Student: The target is a bacterial nuclear transport factor 2 family protein.

Target sequence: MMPLRRTSEKAARASAAKTEGEISLADEALFANDTFYLAFAEKDVEAMSRLWAKRHPTICIHPGWPAIHSREKIVESWERILTNPDQPGIDFYNPVAHEAGNVVLVTCYEELPGGVCIATNGFVVEDGLRLFHHQATPCANPPPPKGAGDARGTR

Starting binder: MSKFSDSDIEILIEMAQKAKELDREDFLEYAKAAVEKNPHLKDVFVEFLRAYRRGIEGFAWLFRYLRRR

Computed backbone of the complex, before any changes:
Amino acid sequence: MMPLRRTSEKAARASAAKTEGEISLADEALFANDTFYLAFAEKDVEAMSRLWAKRHPTICIHPGWPAIHSREKIVESWERILTNPDQPGIDFYNPVAHEAGNVVLVTCYEELPGGVCIATNGFVVEDGLRLFHHQATPCANPPPPKGAGDARGTR
Amino acid sequence: MSKFSDSDIEILIEMAQKAKELDREDFLEYAKAAVEKNPHLKDVFVEFLRAYRRGIEGFAWLFRYLRRR
């Protein structure tokens, strides 16, 4: 299915050609997004560090924190989170990928003991897709998991 | 009616085996290369990747997928 975008005819045709013979950037980003939450769940500092872009400008906004712009400080923040024995587990659901040229934004909902956040995870092409943006914000009325609704239908 | 040739099925079995053997990043690169060589298998590889992302065991998924046809 060709995405409906405010893009030029050239961009739309290029998107269709990619769909024919290649795994789309959106599907790669969904894979990278899952890898991010797997690194979080496994408390894998090295995997988390590898996910973050080395050349592209980066931004990380943890819930309730000021923005962190430096890759070094972002990785340090994740190291502190991942090595904190009191850090709760995280689940995520309903990822949606949106391609915008060389970047893909993935939105999803994060389940934490204190409630649900809406997250935006941005990926840019470097050596593969690398995370350049993470922001999570409390969401008062999150939608239900599609998997929970769809889980009622198939397995 | 068979949706896949015998050679296609061999490729899909290899896909499931590679998913067991390779770490996540290496498996994604394998899948990209396999689709480039076998573009007619793109849709099944994409569906497999989605199941893989959710932690579904690759042979179990593949066996169920093929049984639907």

Tutor: Every structure and outcome here is a computed prediction, not a laboratory measurement.

Student: The first round makes E29K in the binder's second helix. What happens?

Tutor: The edit is predicted to be neutral, so the starting design remains the parent. Neither side chain keeps a contact with the target, which probably explains why reversing the charge matters so little.

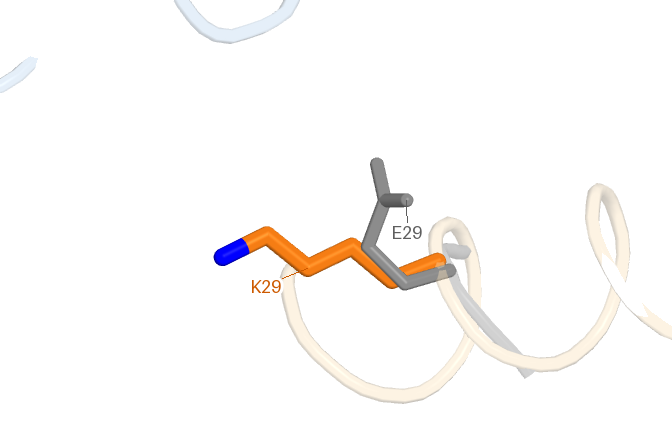
The binder's E29K edit has no target residue near enough to draw; close-ups show old side chains in gray, new ones in orange and target residues in blue. Dashes in these pictures mark polar contacts in a single prediction; the text counts only contacts that most of the models share.

Student: What about R24P, E25D, E36K and F48I together?

Tutor: That gives a better predicted binder, which becomes the parent. R24 lay against the target's F31 and L38 and hydrogen-bonded to T35; proline rests on F31 and T35. D25 keeps the salt bridge to the target's R130. E36K removes a negative charge near the target's E22, plausibly easing repulsion, while position 48 makes no lasting contact either way. The pose also shifts, with the binder's R50 taking up the target's L30 and D34 as R53 leaves them. No single edit can take the credit.

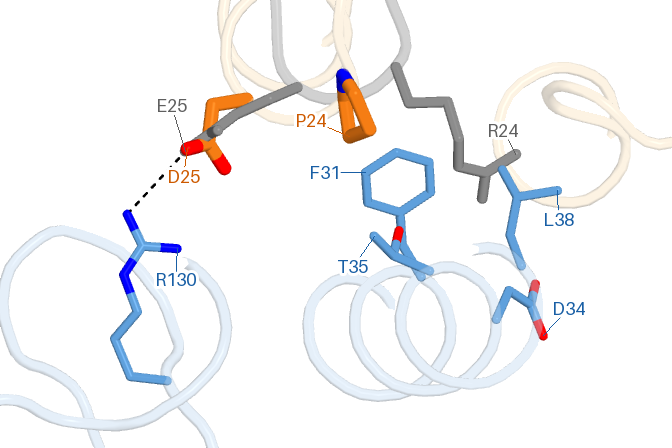
R24P and E25D are shown with the target's F31, D34, T35, L38 and R130.

Student: And L49Y, in the third helix?

Tutor: It is predicted to be severely damaging. The parent's leucine nestles against the target's I23 and F31, whereas the tyrosine variant cannot be docked reliably. A bulky ring with a polar tip may not fit that hydrophobic space.

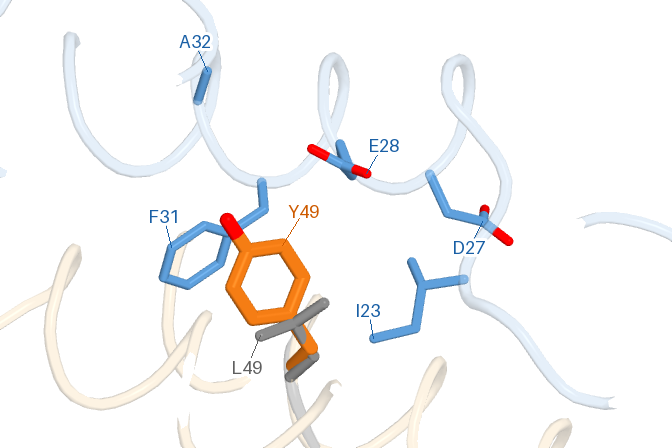
L49Y is overlaid on the parent's pose, near the target's I23, D27, E28 and F31.

Student: How do K32R, V35T, K36R and V46S fare as a set?

Tutor: They make a much poorer predicted binder, with no dependable placement. In the parent, K32 forms a salt bridge with the target's E28, V35 covers its G21 to I23 loop, K36 grazes G21 and V46 touches D27. Making both valines polar could weaken the packing, but the four effects cannot be separated.

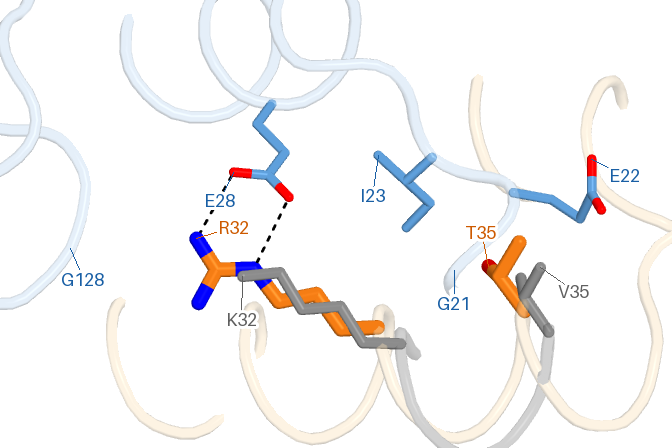
V35T and K32R appear with the target's G21, E22, I23 and E28.

Student: What does K32T do alone?

Tutor: The predicted damage is large, and the binding mode becomes uncertain. Lysine both lies along the target's E28 and pairs with its charge. Threonine is short and neutral, so it presumably can do neither.

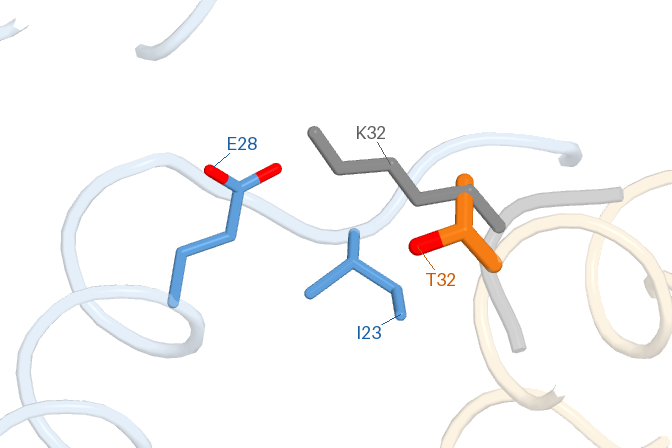
K32T is drawn beside the target's I23 and E28.

Student: Suppose the binder gets P24D.

Tutor: That is a far poorer predicted binder, again without a trustworthy arrangement. Proline offers a nonpolar ring to the target's F31 and T35. Aspartate would put a charge against that surface, which is probably costly.

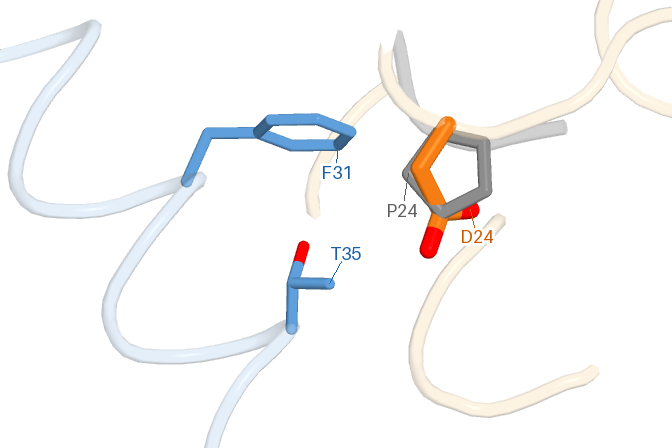
P24D is shown with the target's F31 and T35.

Student: This round combines F27I, R50S, R53H and R54N. Where does it land?

Tutor: It is predicted to be damaging, and no clear pose emerges. The parent's F27 brushes the target's F31, R53 leans on L38, and R54 skims R152 and G153. R50 contacts the target's L30 and bridges to D34. Losing that charge pair is a plausible cause, though it isn't isolated here.

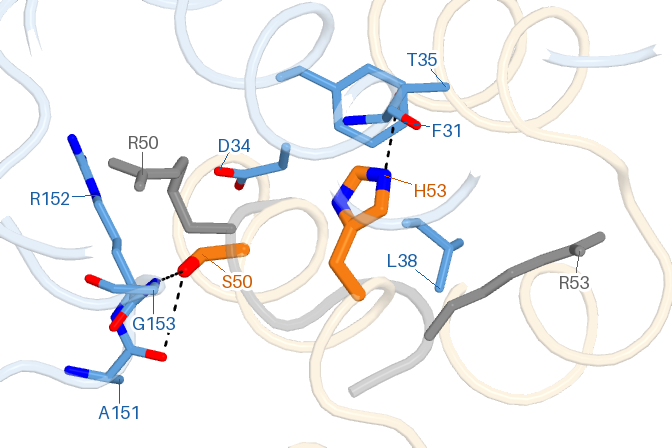
R53H and R50S appear among target residues including F31, D34, T35 and L38.

Student: What if R53G removes that side chain altogether?

Tutor: It is predicted to be highly advantageous, and this design becomes the parent. Arginine rested on the target's L38; glycine only lightly touches F31, D34, T35 and L38, and the binder's L49 loses contact with I23. Those contacts don't explain so large a gain. Perhaps removing the bulk lets the third helix settle more comfortably against the target's helix.

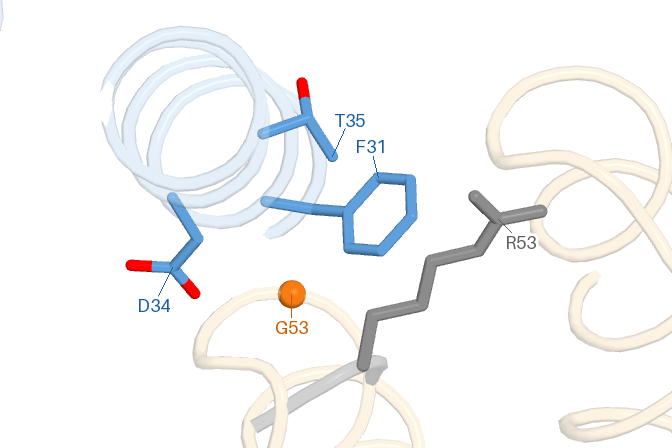
R53G is shown near the target's F31, D34 and T35, with the old binder overlaid on the new pose.

Student: And glycine elsewhere, with P24G?

Tutor: This one is a poorer predicted binder. Proline's contacts with the target's F31 and T35 dwindle to a glancing touch on F31, although the binder's V46 picks up the target's D27. The ring seems to supply useful packing, and perhaps rigidity too.

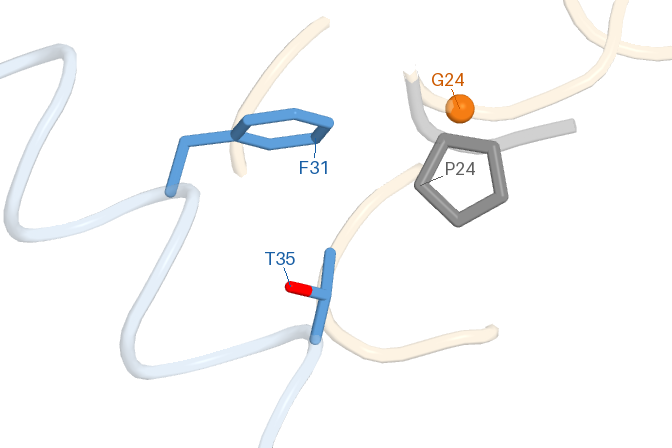
P24G is drawn with the target's F31 and T35.

Student: How about A31Q with R54M?

Tutor: The pair is predicted to be very damaging and leaves the docking unresolved. The parent's A31 just reaches the target's I23, so glutamine might crowd it. R54 in this parent touches the target's F92 and hydrogen-bonds to its backbone, a bond methionine's side chain cannot donate. Either edit could contribute.

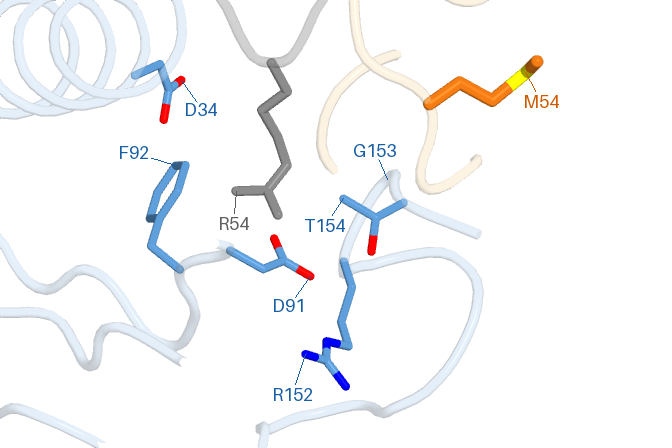
R54M is placed on the parent's pose, near the target's D34, D91 and F92.

Student: What comes of R54F on its own?

Tutor: It is predicted to be tolerated, about level with the parent, which stays. Phenylalanine loses the F92 interactions and finds no stable partner, while the binder's V46 and Y52 gain contacts with the target's D27 and L38, respectively. So the hydrogen bond looks dispensable. That casts suspicion on A31Q in the previous round, without proving it responsible.

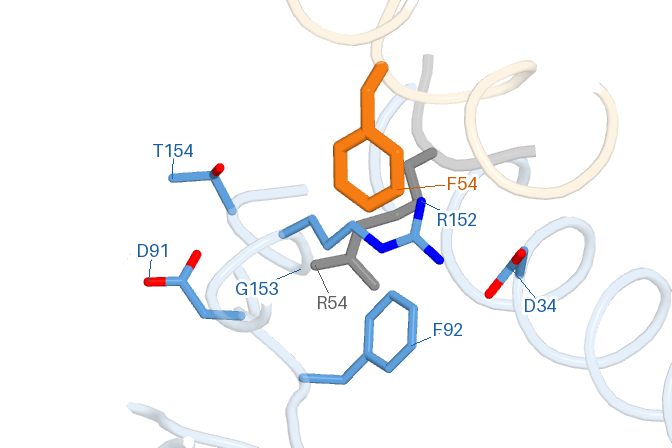
R54F appears with target residues including D34, D91 and F92.

Student: Now take P24I, A31G, V35E and R50T.

Tutor: Together they give a much poorer predicted binder that finds no convincing position. V35E puts an acid where valine covered the target's G21, E22 and I23, risking repulsion from E22. R50T gives up the charge that paired with the target's D34. The proline on its F31 and T35 and the alanine near its I23 are replaced too, so the blame can't be assigned.

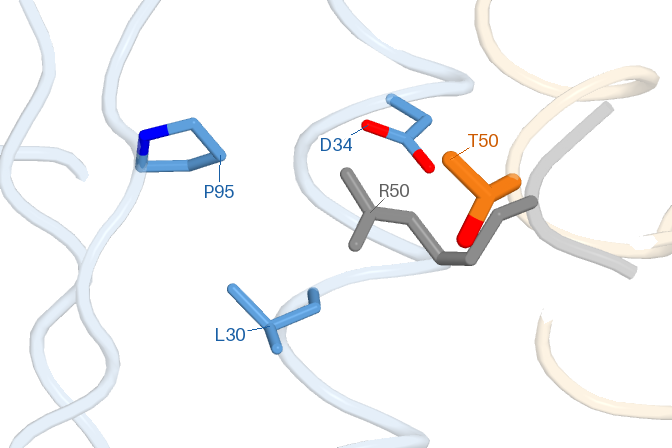
R50T is overlaid on the parent's pose beside the target's L30, D34 and P95.

Student: What do K42I and R68E do?

Tutor: They are predicted to be strongly damaging, with the complex left ill-defined. The parent's K42 hydrogen-bonds to the backbone at the target's K18 and E22, which isoleucine's side chain cannot do. R68, in the fourth helix, has no regular target partner. K42I is thus the likelier cause, though R68E adds negative charge against an acidic site and could matter indirectly.

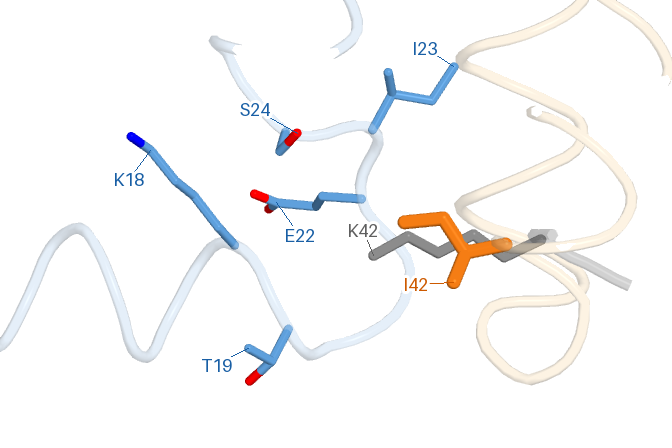
K42I is set on the parent's pose, near the target's K18, T19, E22 and I23.

Student: And the single edit R50Y?

Tutor: The result is a poorer predicted binder. Tyrosine keeps contact with the target's L30 and hydrogen-bonds to D27, and the binder's K32 gains a contact with I23. But the salt bridge to the target's D34 is gone, and the new contacts apparently don't make up for it.

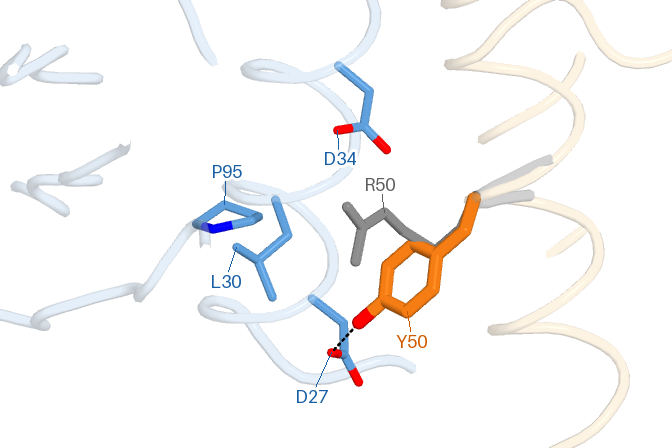
R50Y is shown with the target's D27, L30, D34 and P95.

Student: How does L49I turn out?

Tutor: It is predicted to be damaging. Both isomers lie against the target's F31, so the contacts alone give no reason. Isoleucine branches nearer the backbone and may suit the helix or the space less well. Alongside L49Y, this suggests that leucine's shape matters.

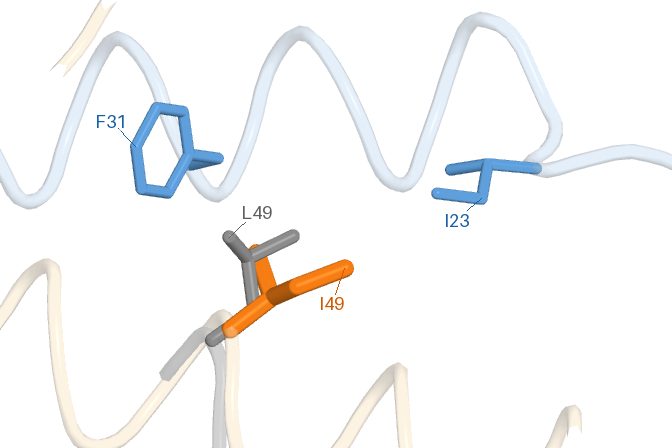
L49I is drawn next to the target's I23 and F31.

Student: What about V35I, Y52L, R54P and I56V?

Tutor: That is a far poorer predicted binder, with no credible docking. The parent's V35 sits on the target's G21 to I23 loop, Y52 on F31, R54 on F92 and I56 on G153. Although position 54 accepts phenylalanine, proline could distort the helix, and Y52L removes an aromatic partner for F31. Neither explanation is tested separately.

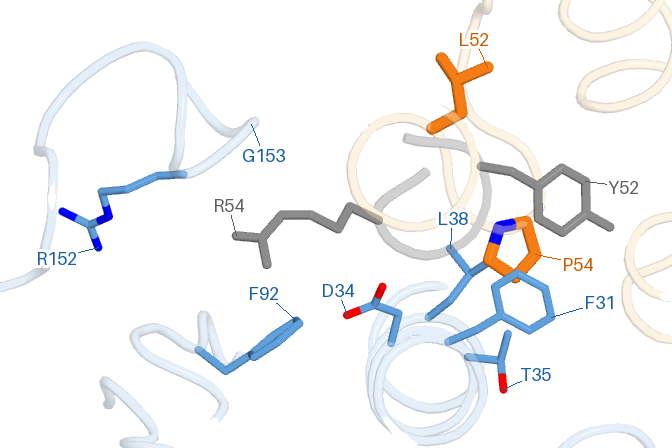
R54P and Y52L are overlaid on the parent's pose, with target residues including F31, L38 and F92.

Student: And A33K with F59A?

Tutor: The pair is predicted to be advantageous and becomes the parent. Neither position holds a target contact before or after, though the binder's V46 gains one with the target's D27. Extra positive charge near an acidic surface, or altered packing within the binder, might help, but the cause is unclear.

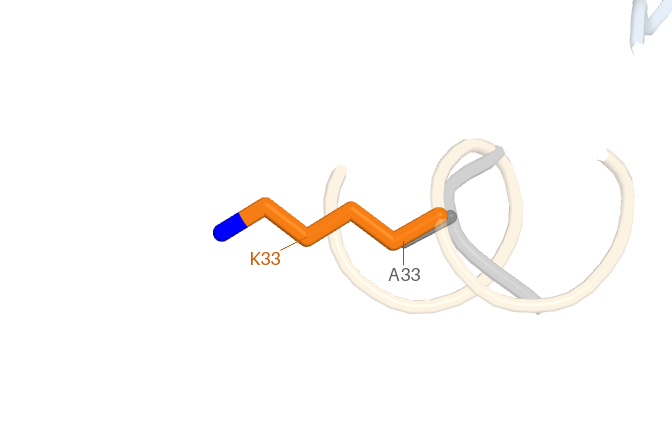
A33K is shown with no target residue close enough to draw.

Student: Which design is best overall?

Tutor: This latest parent, carrying R24P, E25D, A33K, E36K, F48I, R53G and F59A. It is a far better predicted binder than the starting design, and its interface is modelled with confidence.

Its sequence: MSKFSDSDIEILIEMAQKAKELDPDDFLEYAKKAVKKNPHLKDVFVEILRAYGRGIEGAAWLFRYLRRR

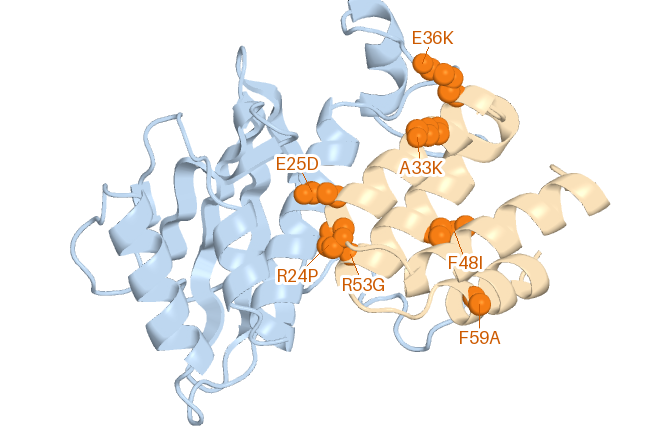
The final complex shows the target in pale blue and the binder in pale orange, with side chains that differ from the start as orange spheres.

Student: So what does this target want from a binder?

Tutor: The predictions favor a close-fitting hydrophobic patch around the target's F31, made by the binder's P24, L28, L49 and Y52. Proline at 24 does better than glycine or aspartate, and leucine at 49 better than isoleucine or tyrosine. Glycine at 53 is strongly preferred to arginine.

Around that patch they favor complementary charges: binder K32 for the target's E28, and R50 for its D34. The binder's D25 pairs with R130, V35 covers the loop at G21 to I23, and K42 hydrogen-bonds to that loop's backbone, though none of these three is tested alone. Binder positions 29 and 54 each accept a very different side chain.

The changes to avoid, by these predictions, are charging or stripping the side chain at 24, reshaping the leucine at 49, restoring the arginine at 53, and giving up the long, positive side chains at 32 and 50.